Designing a minibinder for an actinomycete head-tail adaptor protein

How can a small helical protein grip a surface that mixes charged, polar and oily groups? This site on the head-tail adaptor protein from Actinomycetes sets arginines and histidines beside leucines and prolines, across strands and loops. Covering nonpolar atoms is generally favorable, but taking water away from polar ones has a cost.

Target sequence: MDSLVVLRPRMTVDRYSSVEKPDWTLPPERITVPFLVSVQPLSSSEDGPERPAVTTTWRLLTPPGRDLDLRSVDRVEVNGEMTMSVVGDVARYRAGAPGRVHHVRAALERVAG

Starting binder, 84 residues: SLLEKFAKEAVEVFKNHPELYKEFLDILKNADEKYKDEVFYILMTMIFEVASQETAFKLSFMLLDLLESGKVTFSDIYNAIKNQ

In silico complex, binder last:
């Protein structure tokens, strides 16, 4: 089980294109998640070179009944040590009908140095 | 194999919960692959009811890995558990 901080980027407008984009040169908002999550690697290194060109992909899973405001543009800091970017869309499972328990799943990758 | 590890541990966490175990197996047996994410969610919720939080996360990720591999069906998981 892992502690999580969501790093919400400041958005700036590119002066030439007028497109709003995340600006990681500015300090992000740090949002401490008040519950533990699980962040685990997708693949094992023991099975050999099934995917030799692919860096380790990680997955985040919240416990049932816990919602997390995580967005595709965010990064996360795991256990105060690893910073990761969200890959693709954040899968959010909501009760469309009464009685469903919320949970969030996301694919993560390490931020390249 | 990951499937056999999941099946073994699933039997263990449900051993004192025979009604939930039966329901867990019934869901697996009757699951439609078209609704994989909804079935995963239901199964995950049941695992969290019977196991410690640490064990429940472990099993949930094993299950998610099996389902997202594209090589393991709900029927395969049902049979692996039943054959324990």

All structures and outcomes here come from computed predictions, not measurements. Every substitution is in the binder, and each variant is made from and compared with the incumbent, the best design so far.

Q: Binder Leu64, on helix 4, rests against target Arg59 and Arg105. Is binding lost with L64Y?

A: Yes, predicted binding declines, and the starting design stays. The variant cannot be placed reliably on the target, so a poor fit for the bulky ring is only a guess.

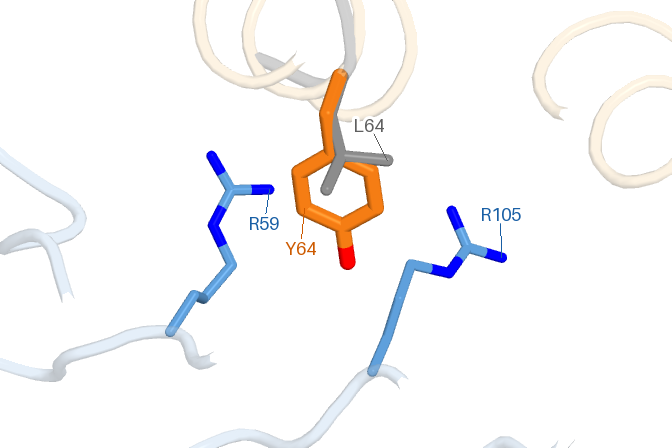
L64Y is overlaid on the earlier pose near target Arg59 and Arg105, with the old side chain gray, the new one orange and target residues blue. Here and below, any dashes link polar atoms that lie close in one sampled model; the text counts only contacts that most of the models share.

Q: Binder Glu19 and Val39 make no steady target contact, while Phe61, on helix 4, touches target Ser38, Gln40, Arg59 and Leu61. Does the E19K, V39I, F61W variant bind less well than the incumbent?

A: No, it is predicted to bind far better, and all three substitutions carry forward. Trp61 keeps the old contacts, reaches target Leu60 and hydrogen-bonds to target Ser38. Elsewhere, binder Tyr41 bonds to the target's Gly65 backbone, and target Arg105 gains a salt bridge to binder Glu68 while losing binder Phe40. Tryptophan is a plausible cause, but this variant does not isolate it.

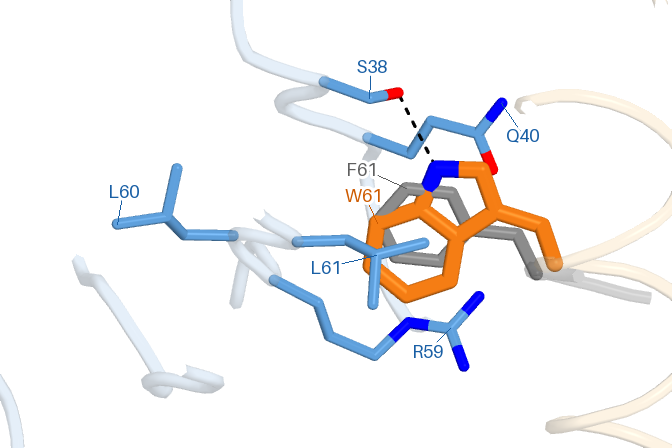
F61W is shown with target Ser38, Gln40, Arg59, Leu60 and Leu61.

Q: Binder Trp61 lies across those strand residues, bonded to target Ser38. What is the verdict on W61F: tighter, looser or the same?

A: Far looser, by prediction, so Trp61 stays. Phenylalanine loses the Ser38 bond and the contact with target Leu60, and binder Tyr41 releases target Gly65. This reversal isolates tryptophan's contribution, which probably comes from its broader ring and its NH donor.

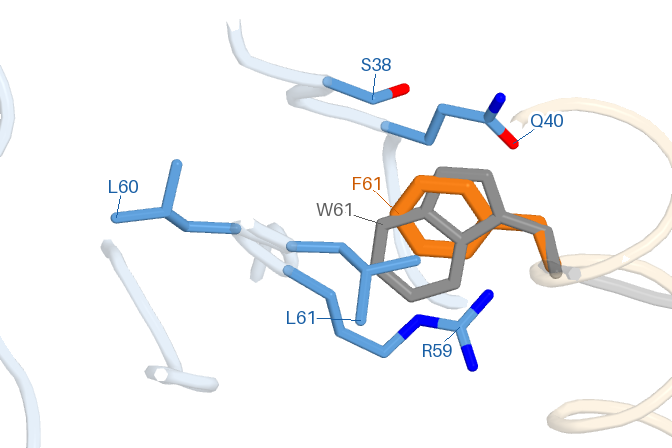
W61F is shown with target Ser38, Gln40, Arg59, Leu60 and Leu61.

Q: Binder Leu64 now leans on target Arg105. In which direction does L64D shift affinity?

A: Downward; predicted affinity drops, and leucine stays. Aspartate forms salt bridges with target Arg59 and Arg105, while binder Tyr41 loses its bond to target Gly65. The charge pairs may not repay the lost nonpolar packing and the cost of dehydrating a carboxylate.

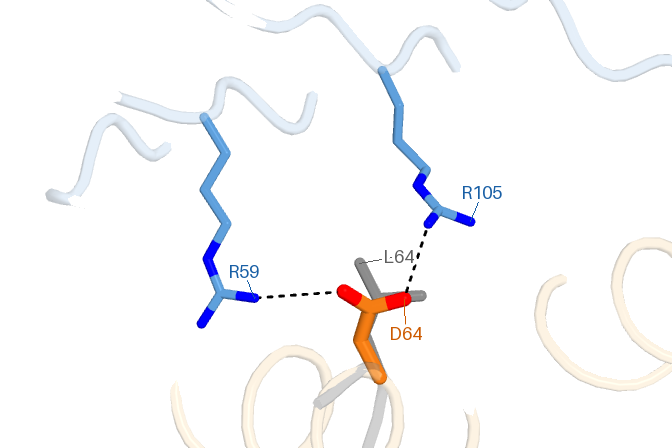
L64D is shown with target Arg59 and Arg105.

Q: Binder Tyr41, on helix 3, touches target Pro64, Ala95 and His103 and hydrogen-bonds to Gly65 and His102. Binder Phe48 covers target Pro63 and Pro64, and binder Gln53 meets target Met1. After Y41F, F48I and Q53G, does the binder attach better?

A: No, it is predicted to attach far less well, and the incumbent stands. No dependable bound structure emerges. Losing the hydroxyl, losing the ring over the prolines or putting glycine in a helix could each contribute.

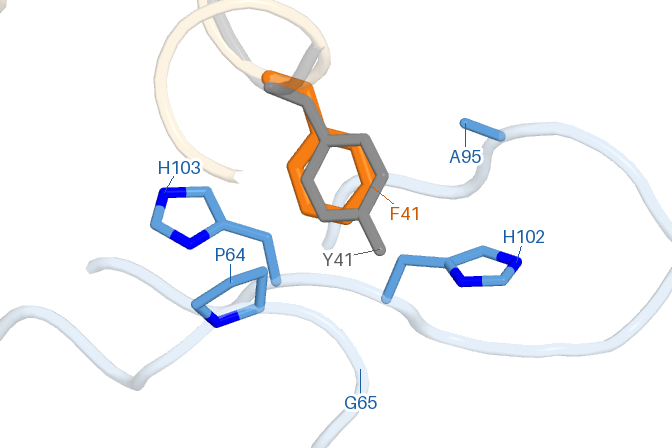
Y41F is overlaid on the earlier pose near target Pro64, Gly65, Ala95, His102 and His103.

Q: Binder Thr45, on helix 3, only grazes target Pro64. How does binding shift, if at all, with T45A?

A: Predicted binding hardly shifts, and threonine is retained. Alanine sits against the same proline, suggesting that either small side chain serves in this design.

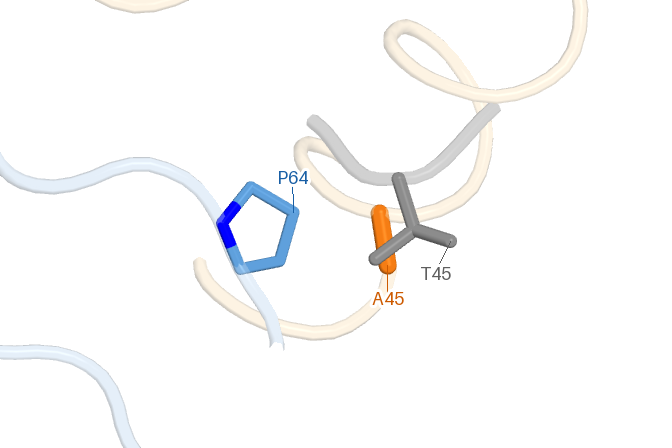
T45A is shown with target Pro64.

Q: Binder Tyr41 hydrogen-bonds to target Gly65 and His102. Is binding lost with Y41L?

A: No, predicted binding improves, and this becomes the incumbent. Leucine gives up those bonds but nestles among target Pro64, Tyr93, Arg94, Ala95, Val101 and His103. Nonpolar fit seems to matter more here than tyrosine's hydrogen bonds.

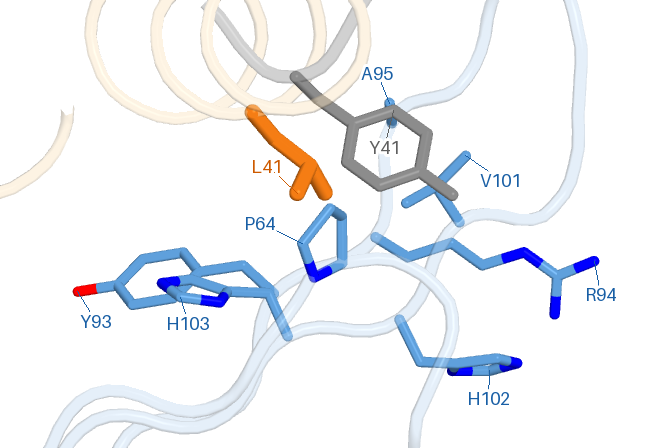
Y41L is shown with target Pro64, Tyr93, Arg94, Ala95, Val101, His102 and His103.

Q: Binder Glu54, on helix 4, touches target Met1. Does the E54K variant bind less well than the incumbent?

A: No, it is expected to bind about as well, and it is not adopted. Lysine also touches Met1, so this contact appears indifferent to charge.

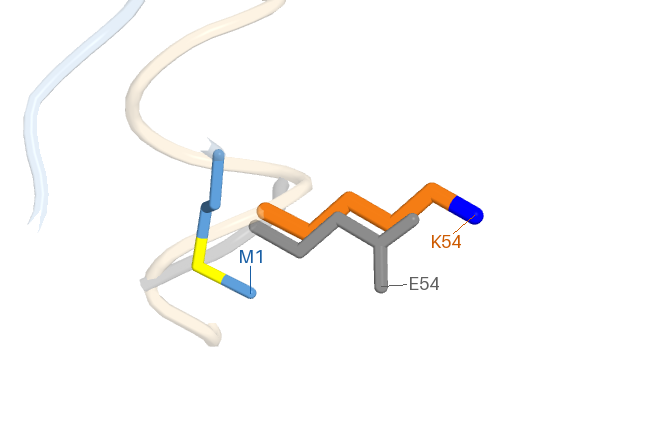
E54K is shown with target Met1.

Q: Binder Thr45 meets target Pro64, and binder Trp61 bonds to target Ser38. Binder Phe57, on helix 4, spans target Met1, Leu36, Val37, Ser38, Leu61 and Pro63. Is binding tighter, looser or the same with T45M, F57Y and W61Q?

A: Much looser in the prediction, so the incumbent holds. The variant has no trustworthy placement. Losing tryptophan is a likely contributor, given W61F, but the other substitutions may also hurt.

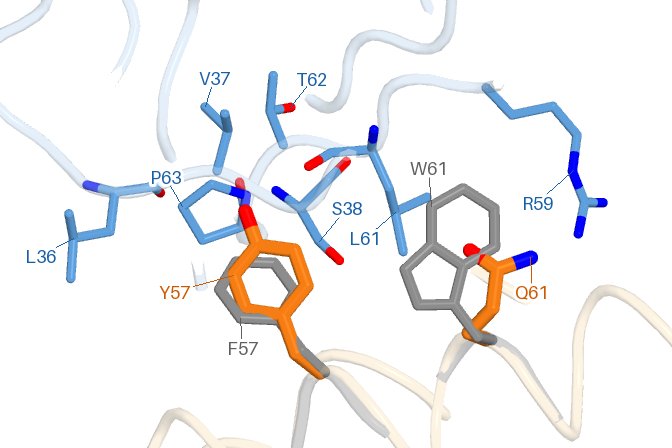
F57Y and W61Q are overlaid on the earlier pose near target Leu36, Val37, Ser38, Arg59, Leu61, Thr62 and Pro63.

Q: Binder Leu64 lies against target Arg105. Which way does L64T move affinity?

A: Sharply downward, as computed, and leucine remains. Threonine still touches Arg105, but binder Asp37 loses its salt bridge to that arginine, and binder Leu41 parts from target Pro64 and Val101. A smaller, more polar side chain may support the surrounding interface less well.

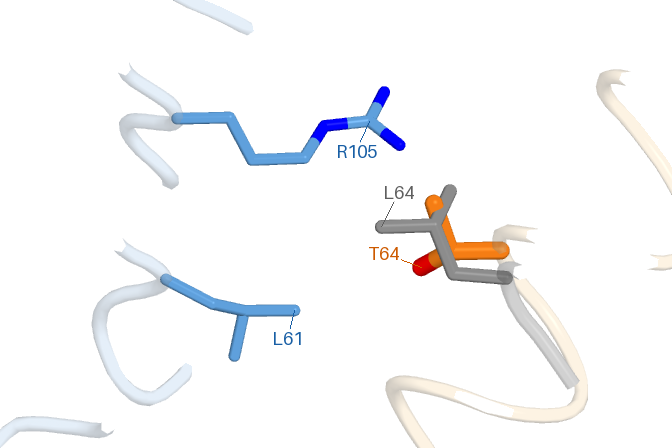
L64T is shown with target Leu61 and Arg105.

Q: Binder Leu41 sits by target Tyr93, Ala95 and His103, binder Gln53 meets target Met1, and binder Phe57 covers the patch around target Val37. Does the binder attach better after L41F, Q53M and F57Q?

A: No, modelled attachment is far weaker, and nothing carries forward. The new contacts are uncertain. Polar glutamine may be a poor replacement for a ring on a largely nonpolar patch, though its effect is not isolated.

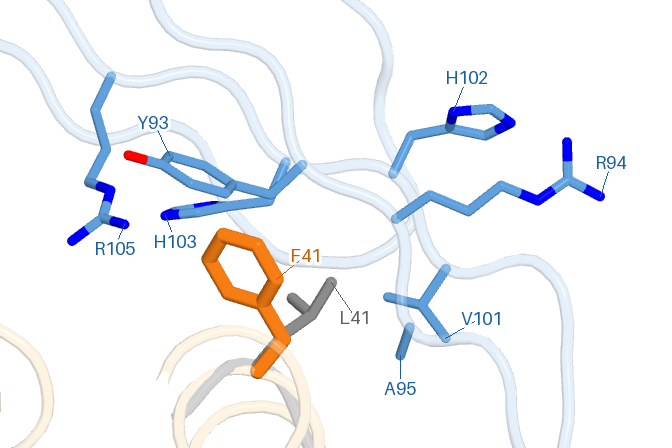
L41F is overlaid on the earlier pose near target Tyr93, Arg94, Ala95, Val101, His102 and His103.

Q: Binder Glu23 has no steady target contact, while binder Glu54 and Leu64 touch target Met1 and Arg105, respectively. How does binding shift, if at all, with E23K, E54K and L64I?

A: Predicted binding shifts upward, and all three enter the incumbent. Lys54 keeps target Met1, and Ile64 touches target Leu61 as well as Arg105. Binder Thr45 and the Leu41 backbone gain hydrogen bonds to target His102, and binder Phe57 reaches target Thr62. Meanwhile, binder Asp37 leaves target Tyr93 and Arg105, and binder Leu41 leaves target Pro64. E54K alone makes little difference and Lys23 finds no steady partner, so isoleucine's fit is a plausible but unproven cause.

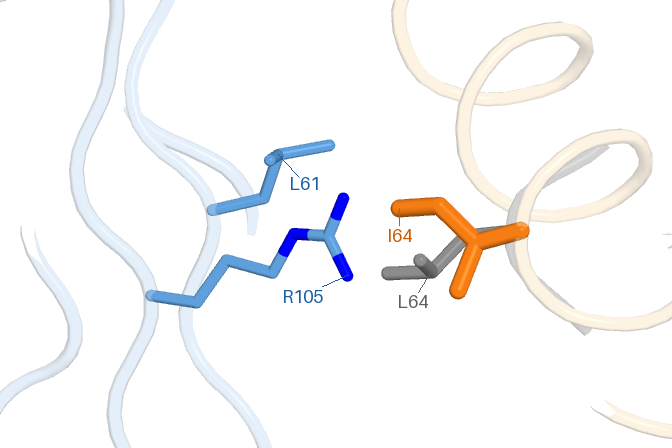
L64I is shown with target Leu61 and Arg105.

Q: Binder Phe48 covers target Pro63 and Pro64, binder Ile64 touches target Leu61 and Arg105, and binder Asp65 pairs with target Arg59. Is binding lost with F48L, I64Y and D65S?

A: Yes, predicted binding declines steeply, and the incumbent stays. No reliable arrangement is found. The result echoes L64Y, although removing the Phe48 ring or the Asp65 charge could also matter.

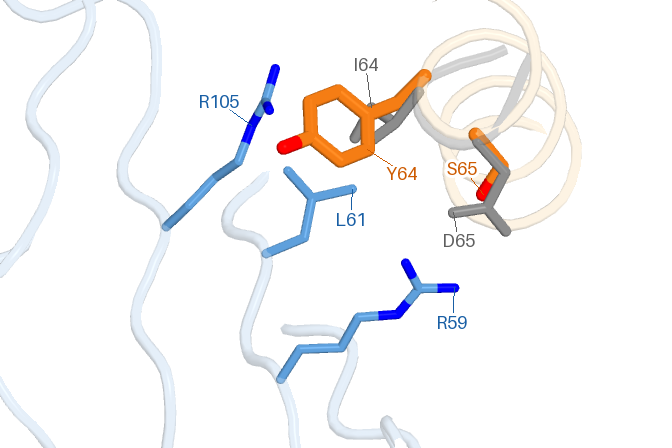
I64Y and D65S are overlaid on the earlier pose near target Arg59, Leu61 and Arg105.

Q: Binder Leu41 now touches target Ala95 and His102, binder Phe48 covers the target prolines, and binder Trp61 bonds to target Ser38. Does the L41V, F48L, W61Y variant bind less well?

A: Yes, far less well by prediction, and it is set aside. Its position on the target is unclear. Each substitution shrinks an interface side chain, so lost packing is a reasonable guess.

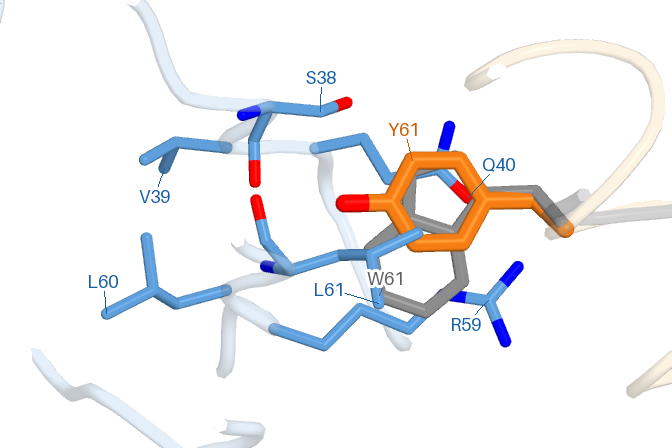
W61Y is overlaid on the earlier pose near target Ser38, Val39, Gln40, Arg59, Leu60 and Leu61.

Q: Binder Phe40 rests on target His103. Binder Gln53 just brushes target Met1 and Leu36, as binder Ser60 does target Leu61. What is the verdict on F40Y, Q53E and S60R: tighter, looser or the same?

A: Far looser, as modelled, leaving the incumbent in place. A long arginine might crowd the interface, but without a dependable structure, contacts cannot explain the result.

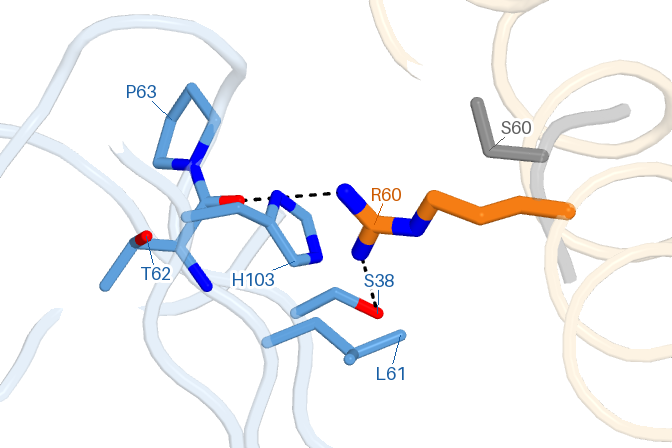
S60R is shown with target Ser38, Leu61, Thr62, Pro63 and His103.

Q: Binder Phe40 touches target His103, binder Phe57 covers the patch around target Val37, and binder Glu68 pairs with target Arg105. In which direction do F40Q, F57N and E68I shift affinity?

A: Downward; predicted affinity falls greatly, and none is kept. The bound arrangement is unresolved. Aromatic surface and a charge partner for the arginine disappear together, and either loss could be responsible.

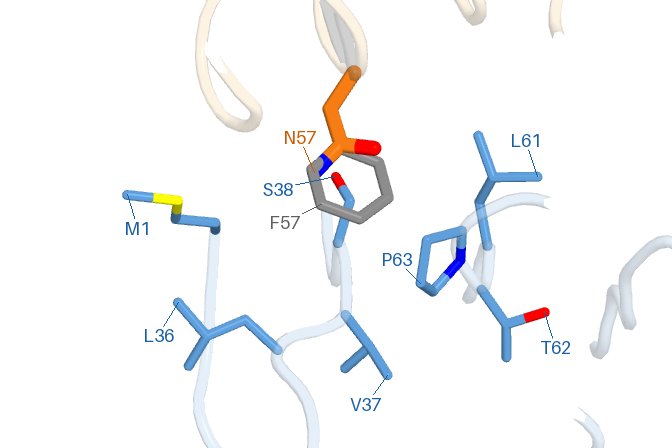
F57N is overlaid on the earlier pose near target Met1, Leu36, Val37, Ser38, Leu61, Thr62 and Pro63.

Q: Binder Met44, on helix 3, lies against target Leu61, His102 and His103. Binder Trp61 and Ile64 touch that same leucine. After M44F, W61F and I64Y, does the binder attach better?

A: No, it is expected to attach much less well, and the incumbent remains. No convincing placement emerges. Both W61F and tyrosine at binder position 64 are unfavorable alone in earlier designs, so little can be inferred about M44F.

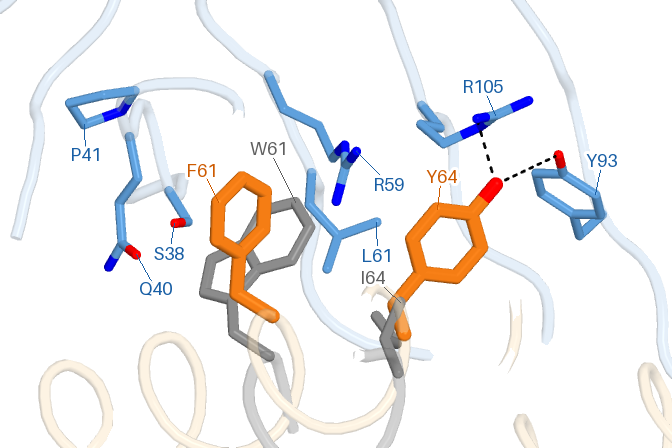
W61F and I64Y are shown with target Ser38, Gln40, Arg59, Leu61, Tyr93 and Arg105.

Q: Binder Leu41 touches target Ala95 and His102, binder Lys54 meets target Met1, and binder Trp61 covers the strands around target Ser38 and Arg59. How does binding shift, if at all, with L41Y, K54E and W61E?

A: Computed binding shifts far downward, and the variant is dropped. Tyr41 packs broadly around target His102 and bonds to its backbone, while Glu54 keeps target Met1. Glu61 bonds to target Ser38 and pairs with Arg59, but misses Leu60. Binder Phe57 also loses target Leu61, and binder Thr45 its bond to target His102. Polar contacts probably cannot replace tryptophan's broad surface, though undoing Y41L may contribute too.

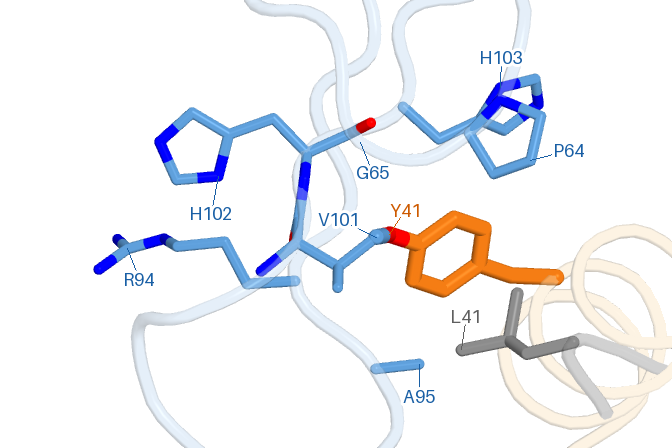
L41Y is shown with target Pro64, Gly65, Arg94, Ala95, Val101, His102 and His103.

The best design overall carries E19K, E23K, V39I, Y41L, E54K, F61W and L64I. Its interface is modelled with confidence, and it is predicted to bind far better than the start.

Final sequence: SLLEKFAKEAVEVFKNHPKLYKKFLDILKNADEKYKDEIFLILMTMIFEVASQKTAFKLSWMLIDLLESGKVTFSDIYNAIKNQ

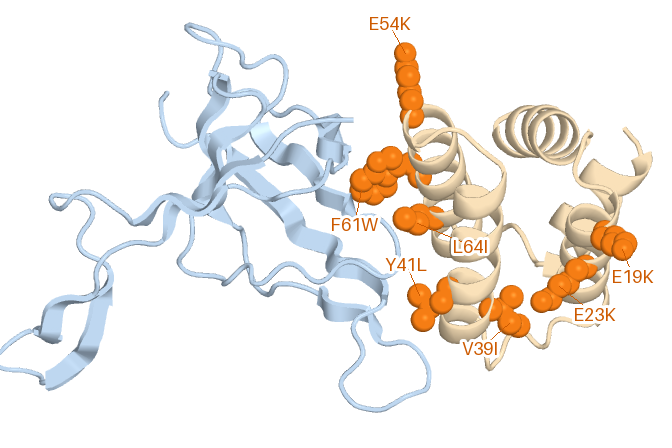
The final complex shows the target in pale blue and the binder in pale orange, with side chains that differ from the start as orange spheres.

The predictions favor a nonpolar binder face on helices 3 and 4, with acidic residues alongside. The clearest preference is tryptophan at binder position 61, covering the target's strands and hydrogen-bonding to Ser38. Leucine is favored over tyrosine at position 41, near target Ala95 and His102. Position 64 suits leucine or isoleucine, despite the nearby target arginines.

The best design also keeps binder Phe57 on the patch around target Val37, Phe48 on the target prolines, and Phe40 and Met44 by target His103. Binder Asp65 and Glu68 pair with target Arg59 and Arg105, respectively. These binder positions are changed only in combinations, so their individual needs are less certain. Alanine at binder position 45 and either charge at 54 are tolerated where tested alone.

The predictions argue against replacing binder Trp61, even with phenylalanine, and against tyrosine, aspartate or threonine at position 64. More broadly, they disfavor giving up well-fitted nonpolar packing just to gain a salt bridge.